# Designing a nanobody against a PadR family regulator

The target is a PadR family transcriptional regulator from Rhodopseudomonas faecalis.

Target sequence: MFKCGAGGFGGRRFQHAPPDQGGGNFGGFGGLGRGGGQNSGRGRSRRMGRLFGHGDLHLIILRLITERPRSGYDLMKSIEDSVAGAYSPSPGTIYPALALLEDRGFVEVNGEGRAKLYSATDAGRSYLGDNRDVVEAMLARIAEVGASRAAVPAPVVRAMENLKLALQLRMERGAPSEEAARAIAAAIDRAVTEIERS

Starting nanobody, numbered sequentially: QVQLVESGGGLVQAGGSLRLSCAASGFTLSNSIVWWYRQAPGKEREWVAAINIDGGYTWYADSVKGRFTISRDNAKNTVYLQMNSLKPEDTAVYYCNVEKYDESGYSTDYWGQGTQVTVSA

Backbone model:
């Protein structure tokens, strides 16, 4: 059973960054997010709305860990920031990927308790090198998505964050009825139609 | 009020030493991972060092290994970065970042304002 890090997502409501210095984004990542996890199920890389296929996530995680030690929380923030919020991985996505990397000997875990740091092994660095083409393609795609989203005007960014928060707070009150879920979807569908007309 | 304040920066000649401090107020550093980053003018912020929650493990960027030492004193609610054998390329604003875990496993992080380190040739 994969148990660590279930509470590894942030509970506060705002992105922490120095106000005048901007948020540090080492390797292009950083930010606050709740993951709508990447659940690749049976249709892995065929999803047009997903940024990463099932097998691709562990490579990007390993790449980030080779740059410096990472916590699960730091990975979630780093990935979300690299795409300017277009994707927010969840603990249910990140921690199984970390367990896979550890089981294969590509990372080692140091520390005790709730907060652990992951470091790359020589085997992990070698594996990353063996997959250089895939990793470089993923990094290029991440950079493209991040640059595209970073050009979004501030009012639109704020509106999207408000929508995410509203959905989070609604789900915290318990699972919606079928009728409520349809109403929420309809509201979002109307916004999409209006965006397409603007 | 929750704050992280870096101090100990300044002007030093190459080969010299400085000790940076990162002091927390309004919360305790227990159950936190602490990171040091730096940012030189016109460059992206880069990671320098990390220390785990009990201080049993430390990590360093290759550019500072053997010269810098991170340590923590939870009783004083402070993390230190001892910087020895300083080089002009160490010139940057240095920031601490504290990643704190709560009882339910949620994480949050805090950034300091930064302290300037300038190493003259």
């Amino acid at each position: 059973m994969f148990k660590c890090g279930a509470g590894g997502f942030g509970g506060r409501r705002f992105q922490h960054a120095p106000p005048d210095q901007g948020g540090g984004n080492f390797g292009g990542f950083g930010g606050l997010g709740r993951g709508g996890g990447q659940n690749s199920g049976r249709g892995r890389s065929r999803r047009m709305g997903r940024l990463f296929g099932h097998g691709d996530l562990h490579l990007i995680i390993l790449r980030l860990i080779t740059e410096r030690p990472r916590s699960g929380y730091d990975l979630m923030k780093s990935i979300e920031d690299s795409v300017a919020g277009a994707y927010s991985p969840s603990p249910g996505t990140i921690y199984p990927a970390l367990a896979l990397l550890e089981d294969r000997g590509f990372v080692e875990v140091n520390g005790e308790g709730r907060a652990k740091l992951y470091s790359a092994t020589d085997a992990g660095r070698s594996y990353l090198g063996d997959n250089r083409d895939v990793v470089e393609a993923m990094l290029a795609r991440i950079a493209e998505v991040g640059a595209s989203r970073a050009a979004v005007p501030a009012p639109v960014v704020r509106a999207m964050e408000n929508l995410k928060l509203a959905l989070q707070l609604r789900m915290e009150r318990g699972a919606p009825s079928e009728e409520a879920a349809r109403a929420i979807a309809a509201a979002i569908d109307r916004a999409v139609t209006e965006i397409e007309r603007s | 009020q929750v704050q992280l304040v870096e101090s100990g920066g300044g002007l030093v000649q190459a080969g010299g030493s400085l000790r940076l401090s990162c002091a927390a107020s309004g919360f305790t550093l227990s159950n936190s991972i602490v990171w040091w980053y730096r940012q030189a003018p016109g460059k992206e912020r880069e990671w320098v060092a990390a220390i785990n929650i009990d201080g049993g493990y430390t990590w360093y960027a290759d550019s500072v290994k053997g010269r810098f030492t991170i340590s923590r004193d939870n009783a004083k609610n402070t993390v230190y970065l001892q910087m020895n054998s300083l080089k002009p390329e160490d010139t940057a604003v240095y920031y601490c970042n504290v990643e704190k875990y709560d009882e339910s496993g949620y994480s949050t992080d805090y950034w300091g304002q930064g302290t300037q380190v300038t190493v003259s040739a």

Every structure and binding outcome described here is computed rather than measured.

## Trp35→Phe and Tyr101→Leu

The binder's Trp35, in CDR1, rests against target Pro69, Arg70, Asp74 and Leu117, while Tyr101, in CDR3, meets target Arg114 and Ala115. Replacing them with Phe and Leu gives a candidate that scores far below the starting design, which remains the running best. No reliable pose emerges. Both side chains shrink, so lost surface contact is plausible, but either could be responsible.

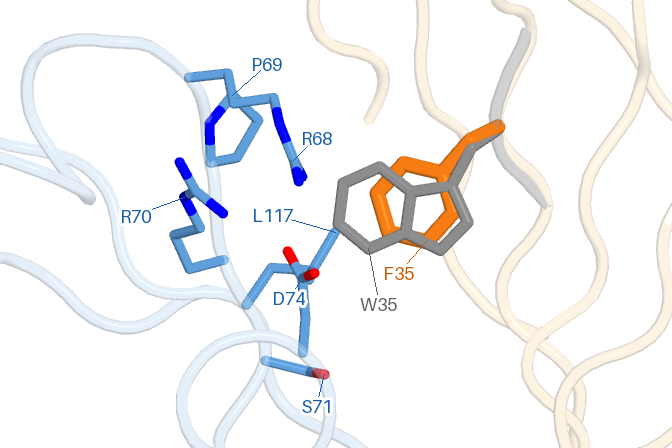
Trp35→Phe overlaid on the earlier pose near Pro69 and Leu117, with the old side chain gray, the new one orange and target residues blue. Throughout, dashed lines are the polar contacts of just the one model drawn; some don't hold up in repeat predictions, and the text doesn't count them.

## Asn31→Pro and Gly105→Tyr

Neither Asn31 in CDR1 nor Gly105 in CDR3 makes steady contact with the target. Changing them to Pro and Tyr is expected to enhance affinity, and this candidate becomes the running best. Pro31 remains out of contact, but Tyr105 reaches target Pro91 and Tyr95. The pose shifts, and binder Asn52 gains a hydrogen bond to the target's Ala115 backbone while some other bonds disappear. The added aromatic surface may help, though proline could also contribute by stiffening its loop.

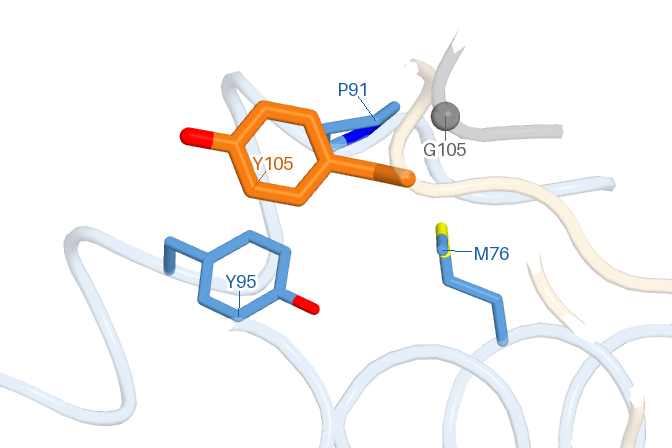
Gly105→Tyr beside target Met76, Pro91 and Tyr95.

## Glu99→Asp and Glu103→Met

In CDR3, Glu99 hydrogen-bonds to target Ser71 and touches Tyr73, and the backbone of Glu103 bonds to target Arg114. Substituting Asp and Met is expected to hurt greatly, so neither is kept. The prediction finds no dependable pose. Aspartate is one carbon shorter than glutamate and may fail to reach Ser71, although methionine's part cannot be separated.

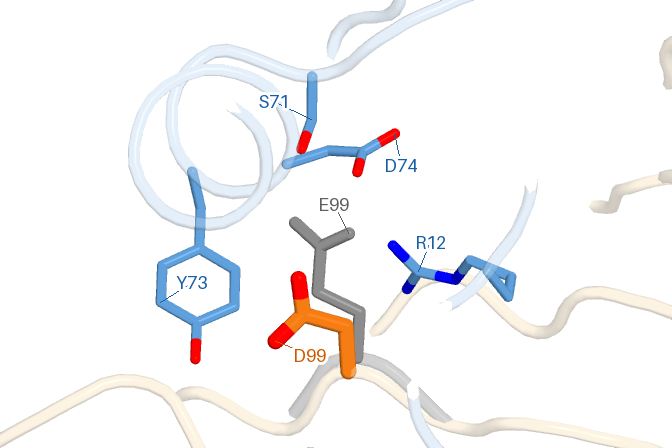
Glu99→Asp overlaid on the earlier pose near target Ser71, Tyr73 and Asp74.

## Tyr101→Asn and Tyr106→Trp

Tyr101 lies against target Arg114 and Ala115, and Tyr106, also in CDR3, against target Met76 and Pro91. With Asn and Trp in their places, the candidate scores about level with the running best, which stays. Asn101 retains only Arg114, Trp106 trades Met76 for Pro19, and binder Asp109 gains a salt bridge to target Lys77. Gains and losses may cancel.

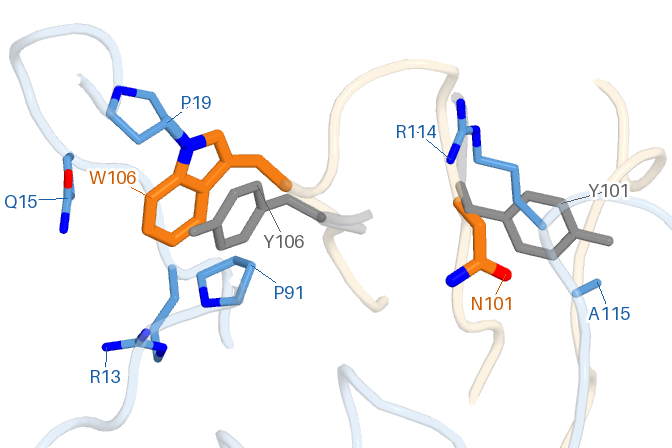
Tyr101→Asn and Tyr106→Trp with target Pro19, Pro91, Arg114 and Ala115.

## Trp59→Ile and Glu103→Asp

Trp59, in CDR2, spans target Pro69, Asn110 and Leu117, while Glu103 binds target Arg114 through its backbone. The Ile and Asp replacements make little predicted difference and are not adopted. Asp103 keeps the backbone bond, which needs no particular side chain. Ile59 touches only Pro69, but binder Tyr57 moves onto Leu117, perhaps compensating.

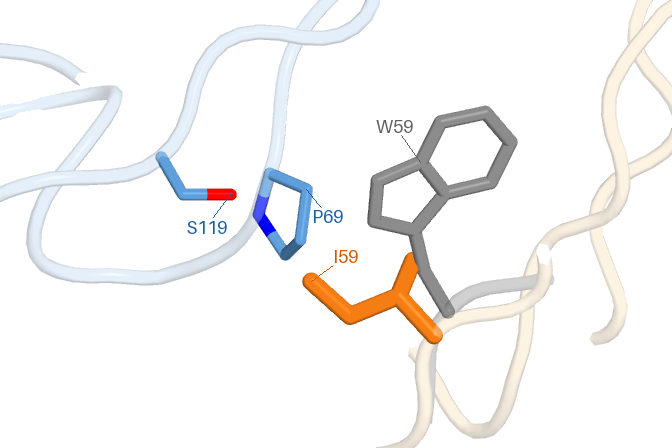
Trp59→Ile near target Pro69 and Ser119.

## Trp35→Asp and Glu103→Ser

Trp35 now covers target Pro69 and Leu117, and Glu103 still has its backbone bond to target Arg114. A candidate carrying Asp35 and Ser103 scores far below the running best and is dropped. It has no trustworthy pose. Putting a small, charged group against nonpolar proline and leucine is the likelier problem, and it echoes the earlier loss when Trp35 became Phe.

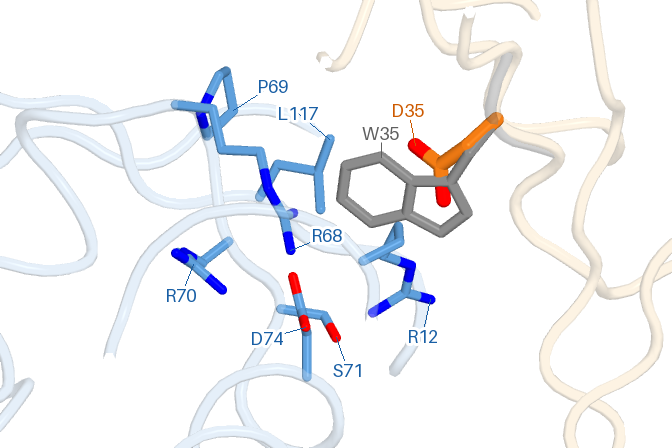
Trp35→Asp overlaid on the earlier pose near target Pro69, Asp74 and Leu117.

## Gly55→Asp and Tyr106→Arg

Gly55, in CDR2, only grazes target Glu112, whereas Tyr106 contacts target Met76 and Pro91. Introducing Asp and Arg is expected to help, and both enter the running best. Asp55 hydrogen-bonds to the Glu112 backbone despite the nearby like charge, and Arg106 lies against target Tyr73, a ring suited to arginine's flat, positive end. As the pose shifts, binder Tyr57 and Tyr101 gain hydrogen bonds to target Asn110 and Ser71, respectively. Either replacement could drive the improvement.

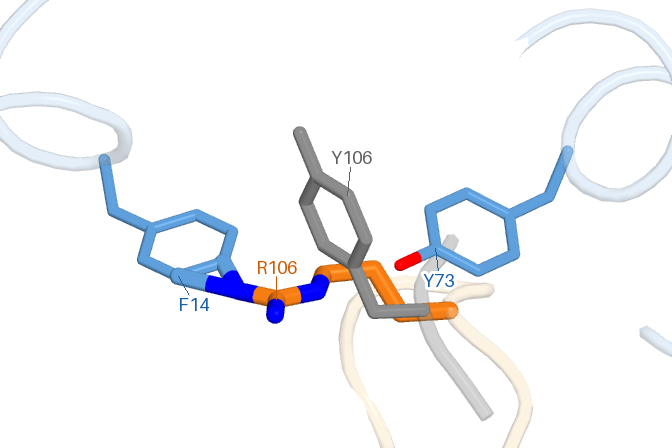
Tyr106→Arg near target Phe14 and Tyr73.

## Ser32→Ala and Asp55→Ile

Ser32, in CDR1, brushes target Ala115, and Asp55 holds the target's Glu112 backbone. Changing them to Ala and Ile is expected to reduce affinity sharply, leaving the running best in place. Ala32 makes the same faint contact. Ile55 touches target Gly111 and Glu112, but its side chain cannot hydrogen-bond, suggesting that this stretch of backbone prefers a polar partner.

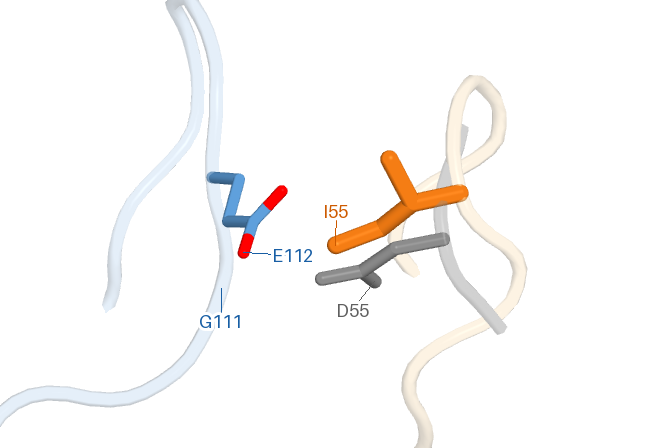
Asp55→Ile beside target Gly111 and Glu112.

## Pro31→Asn and Tyr101→Phe

Pro31 by now touches target Arg114, while Tyr101 contacts target Arg114 and Ala115 and hydrogen-bonds to Ser71. Restoring Asn31 and introducing Phe101 yields a candidate that scores above the running best and succeeds it. Asn31 keeps the Arg114 contact, and Phe101 fits against all three of tyrosine's partners without the hydrogen bond. The hydroxyl thus seems dispensable, but the contacts do not explain the gain.

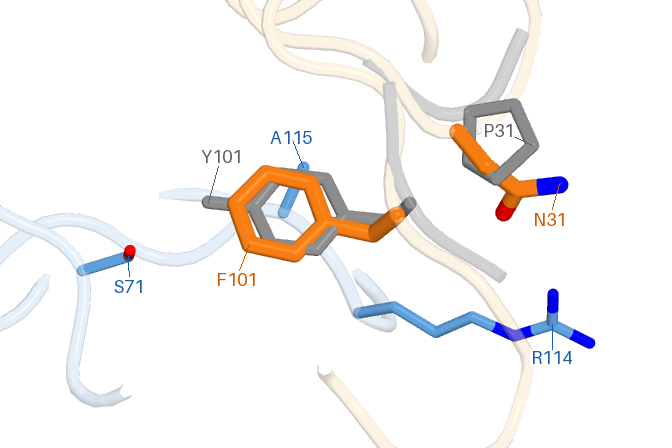
Pro31→Asn and Tyr101→Phe around target Ser71, Arg114 and Ala115.

## Ser32→Thr and Glu103→Phe

Ser32 makes only glancing contact with target Ala115, and Glu103 leans on target Arg114. Thr and Phe leave predicted affinity about the same, so the running best is unchanged. Each inherits its predecessor's contact. Position 103 apparently does not need a negative charge to sit beside this arginine.

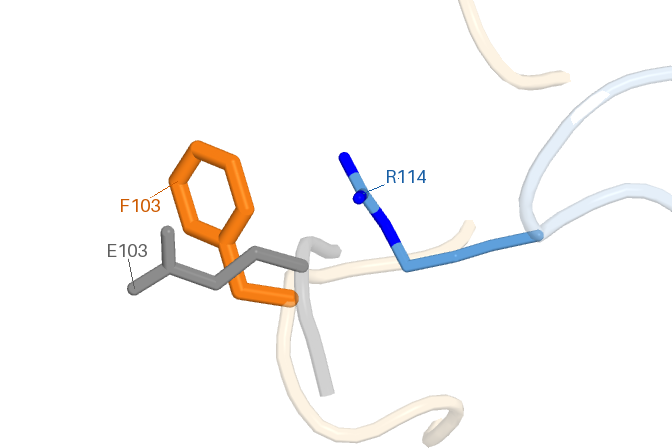
Glu103→Phe beside target Arg114.

## Glu99→Leu and Tyr105→His

Glu99 hydrogen-bonds to target Ser71, and Tyr105 has come to rest on target Arg114. Swapping in Leu and His is expected to hurt badly, and both are discarded. His105 keeps the Arg114 contact and adds a bond to its backbone, while binder Glu103 gains a salt bridge there. Leu99, however, has no steady partner, so losing the Ser71 bond is the likelier cause.

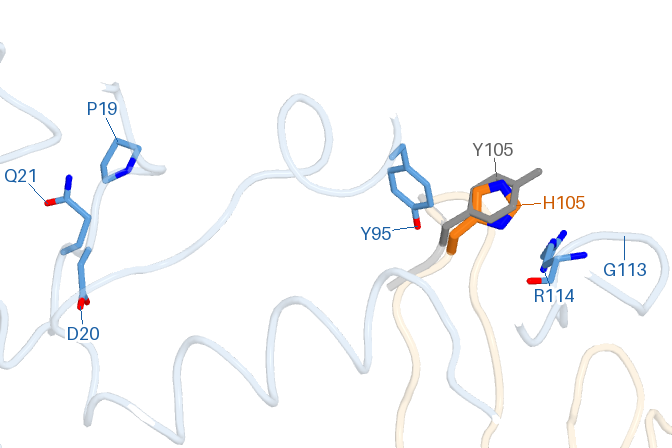
Tyr105→His near target Gly113 and Arg114.

## Trp59→Leu and Asp102→Tyr

Trp59 covers target Pro69, Asn110 and Leu117 and hydrogen-bonds to Ser119, while Asp102, in CDR3, scarcely reaches target Arg114. The Leu59 and Tyr102 candidate scores below the running best and is set aside. Tyr102 stays peripheral, Leu59 retains only Pro69, and binder Asp55 loses its backbone bond. Ile59 was tolerated earlier, when there was no Ser119 bond to lose, so tryptophan's value may depend on the pose.

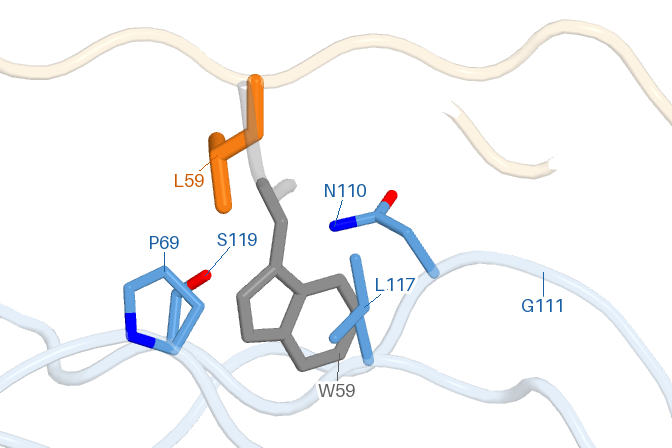
Trp59→Leu near target Pro69, Asn110, Leu117 and Ser119.

## Asn52→Glu and Tyr57→Gly

In CDR2, Asn52 hydrogen-bonds to the target's Ala115 backbone, and Tyr57 both touches and bonds to target Asn110. A large drop in affinity is expected when they become Glu and Gly, so neither is carried forward. The nanobody adopts a different pose, with Glu52 merely touching Ala115 and Gly57 lacking steady contact. Removing two hydrogen bonds and a ring together probably loosens this loop's hold.

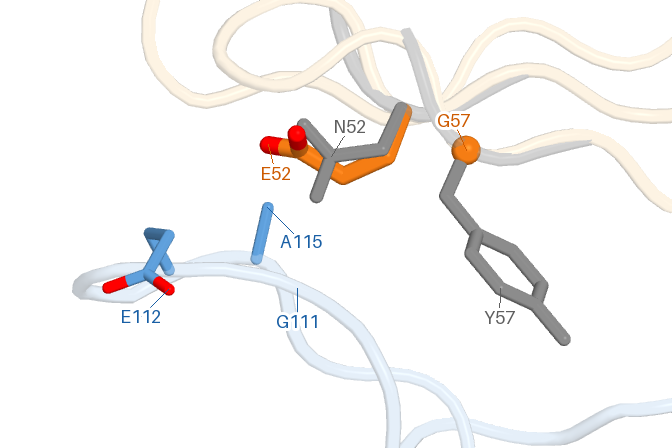
Asn52→Glu and Tyr57→Gly near target Gly111, Glu112 and Ala115.

## Glu99→Tyr and Phe101→Val

Glu99 bonds to target Ser71, and Phe101 nestles against target Ser71, Arg114 and Ala115. Exchanging them for Tyr and Val is expected to reduce affinity, and the running best stands. In a different pose, Tyr99 touches target Ser71, Tyr73 and Ala115 without hydrogen-bonding, while Val101 keeps Arg114 and Ala115 and bonds to the former through its own backbone. Added bulk at 99 seems a poor substitute for glutamate's bond, though the lost ring at 101 may also matter.

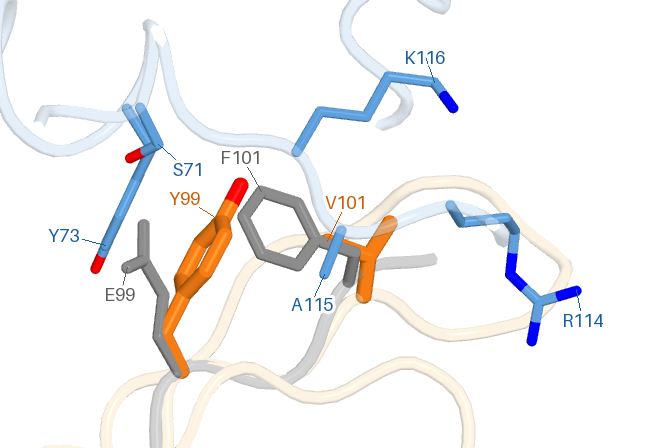
Glu99→Tyr and Phe101→Val around target Ser71, Tyr73, Arg114 and Ala115.

## Asp55→Asn and Tyr105→Gly

Asp55 bonds to the target's Glu112 backbone, and Tyr105 lies on target Arg114. With Asn and Gly instead, the candidate scores much like the running best and does not displace it. Asn55 bonds to the neighboring Gly111 backbone, supporting a preference for polarity rather than charge. Gly105 makes only faint contacts, so tyrosine may matter little in this pose, or relief of the repulsion at 55 may offset its loss.

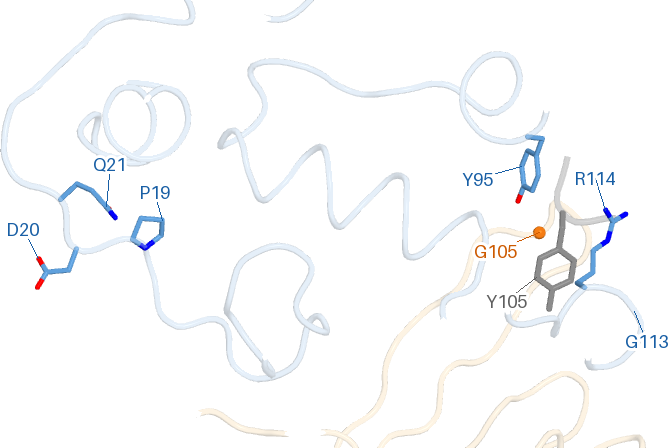
Tyr105→Gly near target Gly113 and Arg114.

## Glu103→Tyr and Tyr105→Ile

Glu103 and Tyr105 both contact target Arg114. Replacing them with Tyr and Ile is expected to hurt, and neither is retained. Tyr103 stays on Arg114, but Ile105 moves to target Lys164, Leu167 and Gln168, and binder Asn31 loses Arg114. Since Phe103 and Gly105 were each tolerated in other candidates, a rearranged loop is a more plausible explanation than the missing side chains alone.

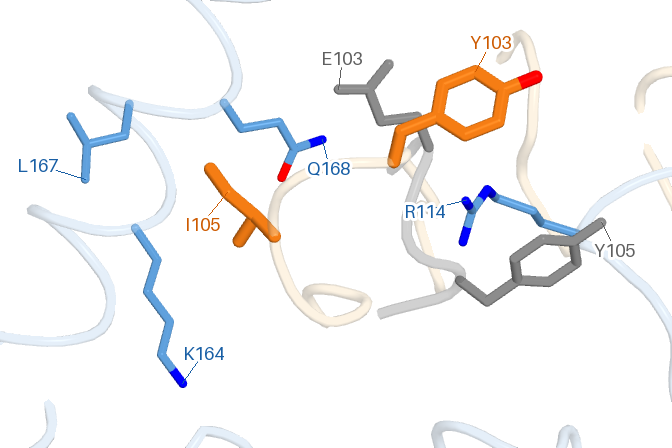
Glu103→Tyr and Tyr105→Ile with target Arg114, Lys164, Leu167 and Gln168.

## What this target wants from a binder

The best design overall carries Gly55→Asp, Tyr101→Phe, Gly105→Tyr and Tyr106→Arg, with Asn31 restored. It scores far above the start, and its interface is predicted with confidence.

Final nanobody: QVQLVESGGGLVQAGGSLRLSCAASGFTLSNSIVWWYRQAPGKEREWVAAINIDDGYTWYADSVKGRFTISRDNAKNTVYLQMNSLKPEDTAVYYCNVEKFDESYRSTDYWGQGTQVTVSA

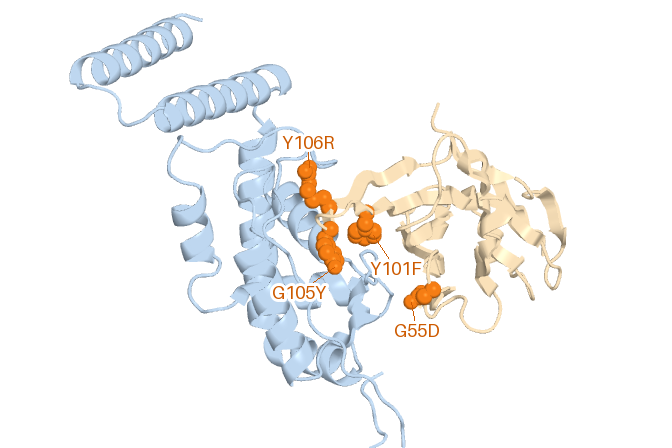
The final complex, with the target pale blue, the binder pale orange and side chains that differ from the start as orange spheres.

The predictions favor broad nonpolar cover for target Pro69 and Leu117, supplied by binder Trp35 and Trp59 with help from Ile33 and framework Trp47. Around that patch they favor well-placed hydrogen bonds from binder to target: Glu99 to Ser71, Tyr57 to Asn110, Asn52 to the Ala115 backbone, and Asp or Asn at 55 to the backbone of the Gly111–Glu112 loop. Binder Phe101 suits target Arg114 and Ala115, and Arg106 suits Tyr73, while positions 103 and 105 appear more flexible in what they accept.

Because replacements came in pairs, individual assignments remain inferences. With that caution, the predictions argue against shrinking Trp35, replacing Glu99, putting a nonpolar branched side chain at 55, or giving up the hydrogen bonds of Asn52 and Tyr57 together.